The starting design is an antibody Fv modelled against a bacterial HTH cro/C1-type domain-containing protein, with its heavy-chain loops supplying most of the contact.

Target: MYLPRLRDLREDHDMTQAQIAAILGIDQRVYSIYETGKRDIPLPHLVTLADYYKVSTDYLLGREKS

Starting design: VH: QVQLVQSGAEVKKPGASVKVSCETSGYTFTGYYISWVRQAPGHGLEWMGWISPFLGRTNYAQKLQGRVTMTTDTSTSTAYMELRSLRSDDTAVYYCARDYTGESDDEYWGQGTLVTVSS VL: DIQMTQSPSSVSASVGDRVTITCRASQGISNVLAWFQHKPGKAPKLLIYAASNLASGVPSRFSGSGSGTDFTLTISSLQPEDFATYYCQQGYELTNTFGQGTRLEIK

Modelled complex:
């Protein structure tokens, strides 16, 4: 599942994929496969990013507008 | 342009420690992981670990756990790899690298540092 | 750790030959697989990332394929500069690993 808000939020914060991977505690290459939608992001990581970006998980999933 | 410059060759005795430096330039140091890879004579490449300069988070190869420490100094944009309790089979060329990502093929390697462990 | 097993360990080939090198992971790694070329006295060079993406500046005679556990590097027409040792690397789990390498020799 491709989640375009993951890339949008990261770029809006001027962060690299490696910096987000470090927050999640994963390899930078693994974060890249989540962000491009080649593999679904695990729920714990989605929650961590929602907390980090101060948005809902529904926003990240595209189920909520802002 | 991106450049990684490593410290010079070292000769060590068994039981000693070595600390190899990797001075980076030409990019935002905290934006990428630094990996360390070595190759012993007659052997293949061996991944040693990576460090995030952003958070200081590290991950090491299991066989090196307890003997290796990777650190960074963001003020000098320099990564360090220290290997303790050296053995003769630690003789190798040691490389630092700014690894490619899943979206980018940008990768850069240091020139390598020969560490020789002999009695 | 995820183990990466390369085949063959070495291959002798002539300029112009097609060469195929395989890499097998001990468990699924999605497409998080890279291929490197390594020549004595030089740093390794990235050829292929994400299993099938050609790295910048790498000749189109190199190609990669596969996902999951089985991966292939193909050189469609060998050139003199291609004689080297080739490694696969997984970046899927926290602990990365290289394959044991495949040495490509002139014959």

Every verdict on binding here comes from a prediction of the interface, so structures and outcomes alike are computed, not measured. Numbering is sequential along each chain. Binder residues are marked heavy or light, and unmarked residues are the target's.

At the outset, heavy Tyr33 lies against Ala18, Ala22, Asp27 and Gln28, while heavy Trp50, Phe54 and Leu55 cover a patch including Met15, Ile23 and Ile26. Heavy Asp99 and Glu103 form salt bridges with Arg29 and Arg7 respectively, and the light chain reaches Ile33 and Arg39.

Q: How does heavy Y32N, in CDR-H1, compare with the start?

A: It comes out ahead in the prediction and becomes the current lead. Both the tyrosine and the asparagine only graze Ala18 and Gln28, so the contacts do not explain the gain.

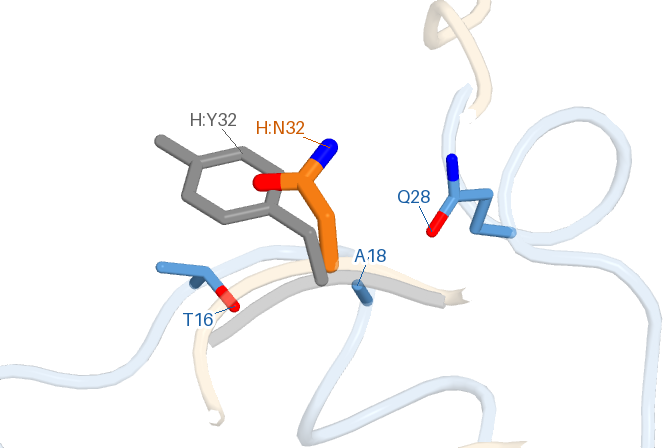
Heavy Y32N near Thr16, Ala18 and Gln28, with the old side chain gray, the new one orange and target residues blue. Here and below, any dashes link polar atoms that lie close in one sampled model; the text counts only contacts that most of the models share.

Q: What follows from heavy Y33N + heavy T101Y?

A: The mutant underperforms in silico and is dropped. Heavy Tyr33 spans the stretch from Ala18 to Gln28, hydrogen bonding to the backbone of Ala21, Ala22 and Ile26. Asparagine offers only a bond to Gln28, and heavy Trp50 loses Ile26. Heavy Tyr101 adds packing against Gln17 and Gln28, apparently too little to compensate.

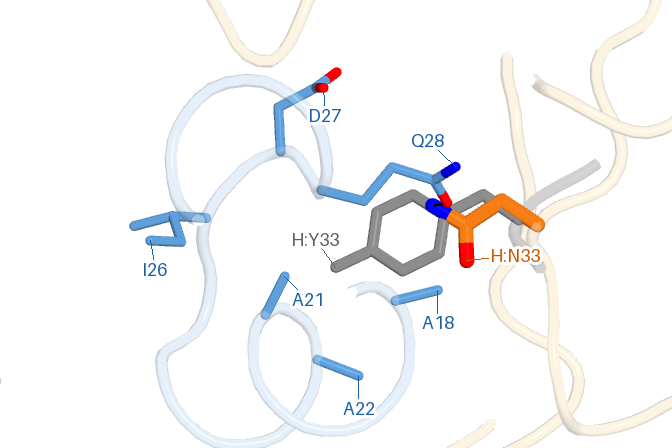
Heavy Y33N beside Ala22, Ile26 and Gln28.

Q: How does light G91Q fare?

A: It is level with the current lead in the prediction and is not kept. Glycine skims Asp27 and Val30, whereas glutamine rests against Arg29, an added contact without evident benefit.

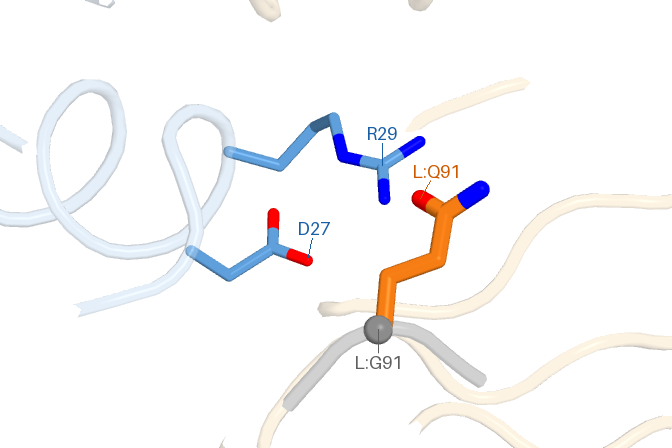
Light G91Q with Asp27 and Arg29.

Q: What about heavy Y33E + light S30Y?

A: This mutant is less likely to bind, by the model, and is set aside. Glutamate gives up heavy Tyr33's bonds to the target backbone and brings negative charge near Asp27. That probably outweighs the new packing of light Tyr30 against Ile33 and Arg39.

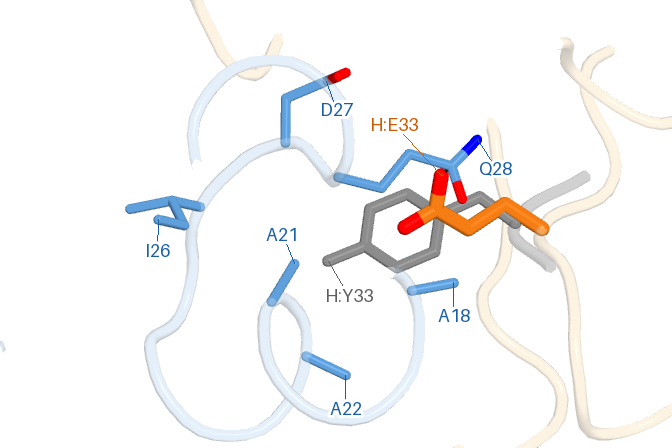
Heavy Y33E among Ala22, Asp27 and Gln28.

Q: Where does heavy N32Y + heavy Y33H land?

A: It comes out behind in the prediction, so the current lead stands. Heavy His33 touches only Gln28, suggesting that a smaller ring cannot match tyrosine's reach. The other mutation undoes the earlier gain, however, so histidine cannot take all the blame.

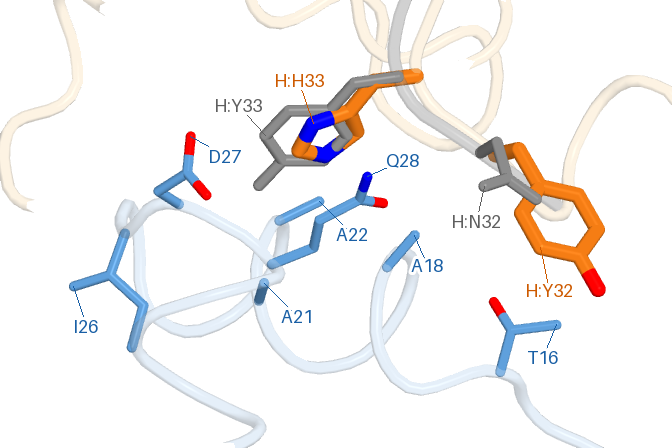
Heavy N32Y + heavy Y33H near Thr16, Ala18 and Gln28.

Q: What does light Y92F do?

A: It performs about the same in silico and is not adopted. Removing the hydroxyl trades a hydrogen bond to Arg39 for packing against it, so that bond seems dispensable.

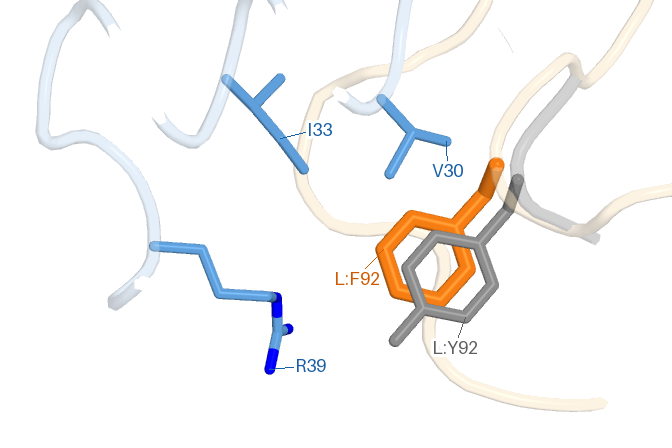
Light Y92F with Val30, Ile33 and Arg39.

Q: How does heavy N32H + heavy L55K turn out?

A: It is far less likely to bind, by the model, and is discarded. No reliable placement emerges, leaving the new contacts unknown. Heavy Leu55 sits against the nonpolar Ala22 and Ile23, where a charged lysine plausibly fits poorly, though the histidine may contribute.

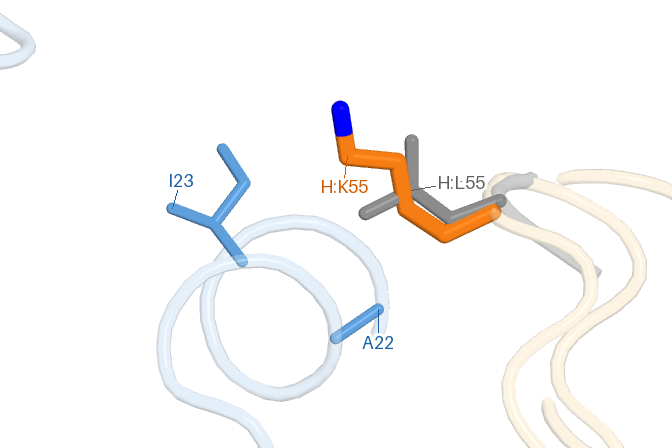
Heavy L55K beside Ala22 and Ile23.

Q: And heavy L55K + heavy Y100A?

A: It falls far behind in the prediction and is dropped, again without a trustworthy pose. Alanine removes the side chain with which heavy Tyr100 packs against and hydrogen bonds to Arg29. The recurring lysine is also suspect, but neither mutation is tested alone.

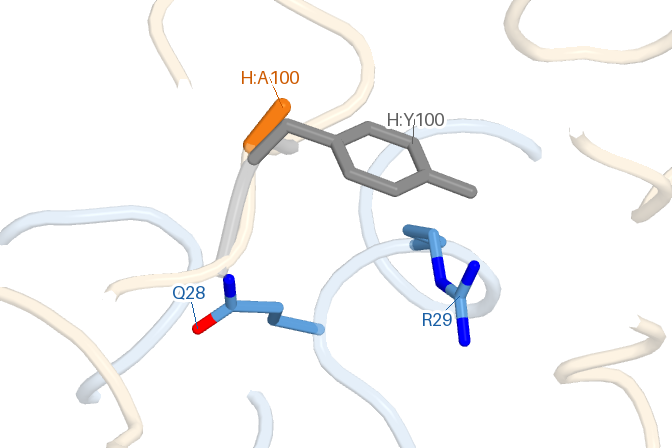
Heavy Y100A with Gln28 and Arg29.

Q: What comes of heavy T101D + heavy G102D, in CDR-H3?

A: The pair outperforms in silico and is carried into the current lead. The old residues hardly reach the target. Now heavy Asp101 packs against Gln17 and hydrogen bonds to Gln28, while heavy Asp102 bonds to Gln17 and Ser32 and touches Thr36. Heavy Glu103 gains a salt bridge to Arg10 as heavy Asp99 loses its own to Arg29. Short hydrogen-bond acceptors appear to suit this polar surface, although the credit cannot be divided.

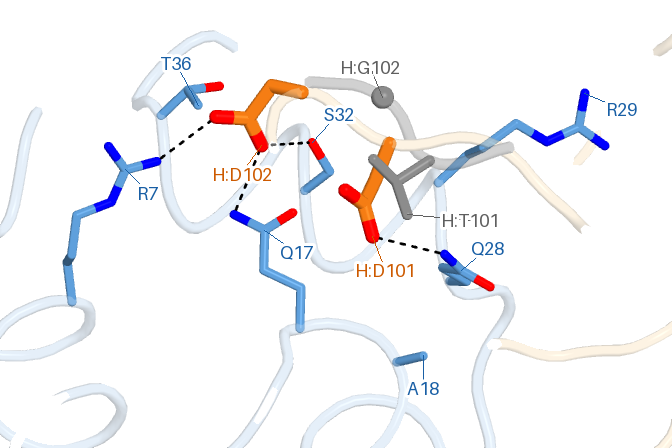
Heavy T101D + heavy G102D among Gln17, Gln28, Ser32 and Thr36.

Q: How does heavy D102V + light N96H compare?

A: It underperforms by a wide margin in silico and is rejected. Heavy Val102 still touches Ser32, but the aspartate's hydrogen bonds are gone. Light His96 preserves the asparagine's bond to Asp27, making valine the likelier cause.

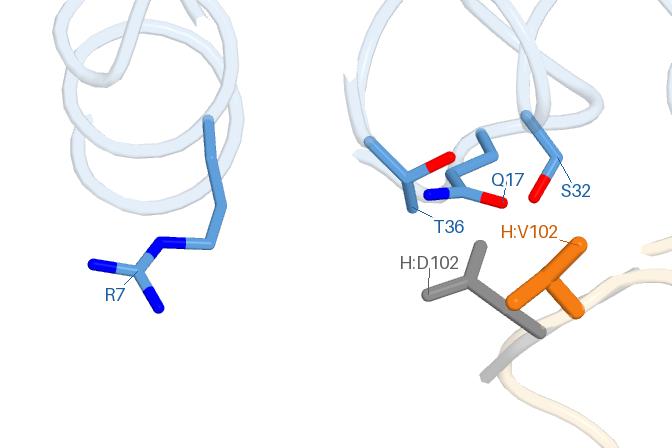
Heavy D102V near Gln17, Ser32 and Thr36.

Q: What happens with heavy F54N + heavy S104D + light N31S?

A: The mutant comes out far behind in the prediction and is not kept. In the current lead, heavy Phe54 covers Met15 and Gln19, heavy Ser104 bonds to Gln28, and light Asn31 bonds to the Lys38 backbone. Losing the aromatic cover may matter, but the mutant cannot be placed with confidence.

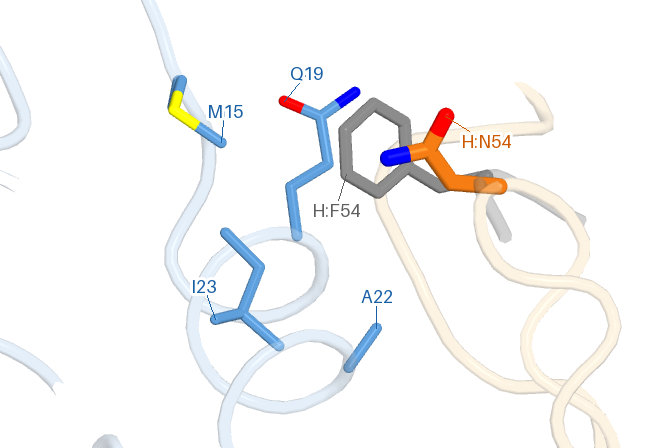
Heavy F54N, laid onto the earlier design's pose, with Met15, Gln19 and Ile23.

Q: What is the effect of heavy T30D?

A: It is about as likely to bind, by the model, and threonine stays. Either residue bonds to Gln19 through its own backbone, which may explain the indifference.

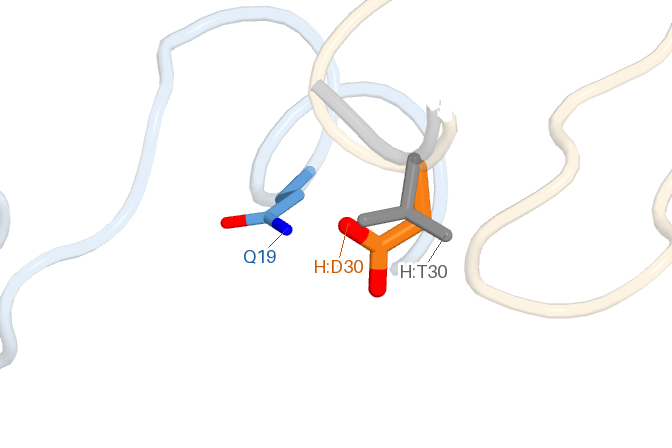
Heavy T30D beside Gln19.

Q: How does heavy L55I + light N96P do?

A: It roughly ties in silico, leaving the current lead unchanged. Heavy Ile55 keeps Ala22 but loses Ile23, and light Pro96 gives up the bond to Asp27. Neither lost contact looks essential.

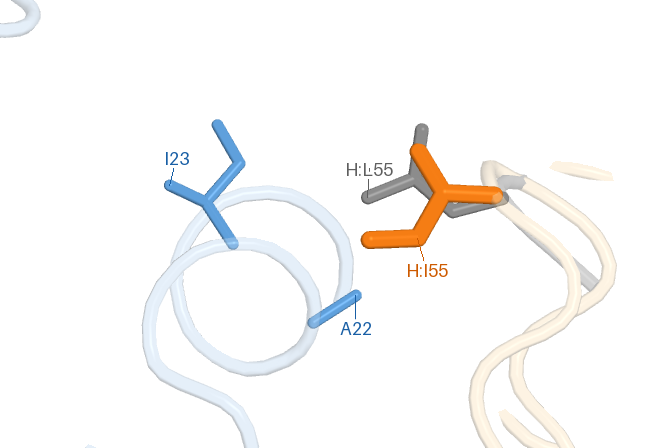
Heavy L55I with Ala22 and Ile23.

Q: What results from heavy G31A + light N31Y + light Y92I?

A: This mutant is more likely to bind, by the model, and becomes the current lead. Heavy Ala31 retains its backbone bond to Thr16, light Ile92 packs against Arg39 as the tyrosine does, and light Tyr31 loses the bond to Lys38. Heavy Trp50 gains a hydrogen bond to Asp27, which might help, but the contacts single out no mutation.

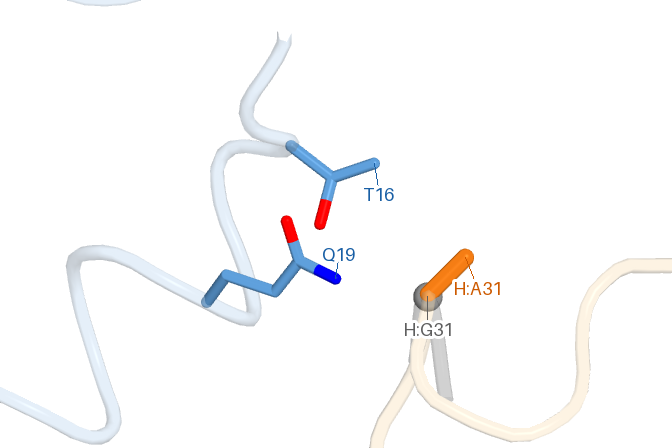
Heavy G31A near Thr16 and Gln19.

Q: Where does heavy Y33E + light G91T stand?

A: It underperforms severely in silico and is discarded. Light Thr91 picks up Arg29, but heavy Glu33 again sheds most of the tyrosine's contacts and sits near Asp27. Lost packing, lost hydrogen bonds and charge repulsion are the probable costs.

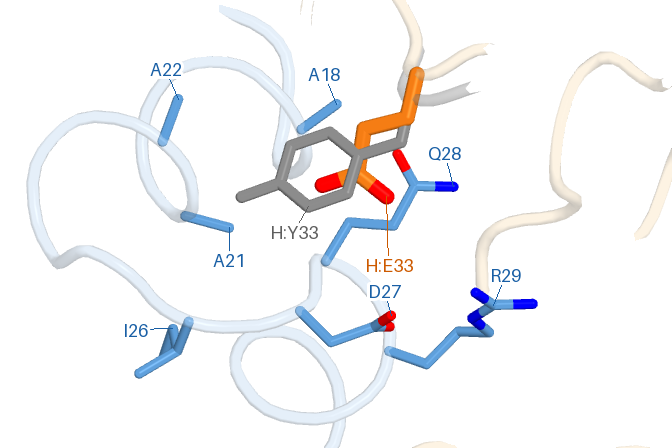
Heavy Y33E with Ala22, Ile26, Asp27 and Gln28.

Q: What about heavy A31P + heavy D102E + heavy E103R?

A: It is far less likely to bind, by the model, and is dropped. With no dependable pose, the reasons are conjecture. Arginine reverses the charge that pairs heavy Glu103 with Arg7 and Arg10, glutamate may overshoot heavy Asp102's partners, and proline could distort the backbone that meets Thr16.

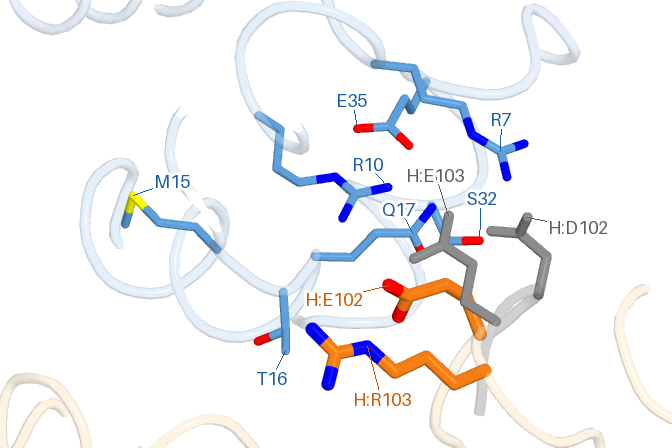
Heavy D102E + heavy E103R, laid onto the earlier design's pose, near Arg7, Arg10, Gln17 and Ser32.

The best design overall carries heavy G31A + Y32N + T101D + G102D and light N31Y + Y92I. It comes out far ahead of the start in the prediction, with moderate confidence in its modelled interface.

Final design: VH: QVQLVQSGAEVKKPGASVKVSCETSGYTFTANYISWVRQAPGHGLEWMGWISPFLGRTNYAQKLQGRVTMTTDTSTSTAYMELRSLRSDDTAVYYCARDYDDESDDEYWGQGTLVTVSS VL: DIQMTQSPSSVSASVGDRVTITCRASQGISYVLAWFQHKPGKAPKLLIYAASNLASGVPSRFSGSGSGTDFTLTISSLQPEDFATYYCQQGIELTNTFGQGTRLEIK

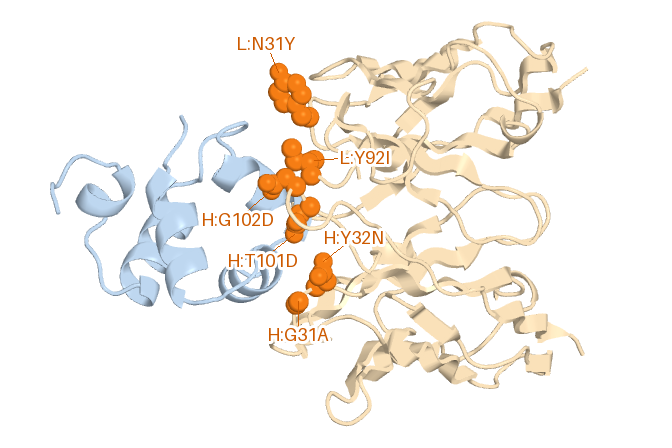
The final complex, with the target pale blue, the binder pale orange and side chains that differ from the start as orange spheres.

Against this target, the predictions favor keeping heavy Tyr33, whose ring and hydroxyl engage the stretch from Ala18 to Gln28. Every mutant replacing it falls behind, though each carries another mutation too. They also favor nonpolar cover from heavy Trp50, Phe54 and leucine or isoleucine at heavy 55, with heavy Tyr100 against Arg29. Along CDR-H3, the preferred pattern is aspartates at heavy 101 and 102 for Gln17, Gln28 and Ser32, then heavy Glu103 facing Arg7 and Arg10. Heavy 30 and light 92 appear more tolerant. Judging from combined mutations, the changes to avoid are a smaller or acidic residue at heavy 33, polar or charged residues at heavy 54 and 55, a nonpolar one at heavy 102, and positive charge at heavy 103.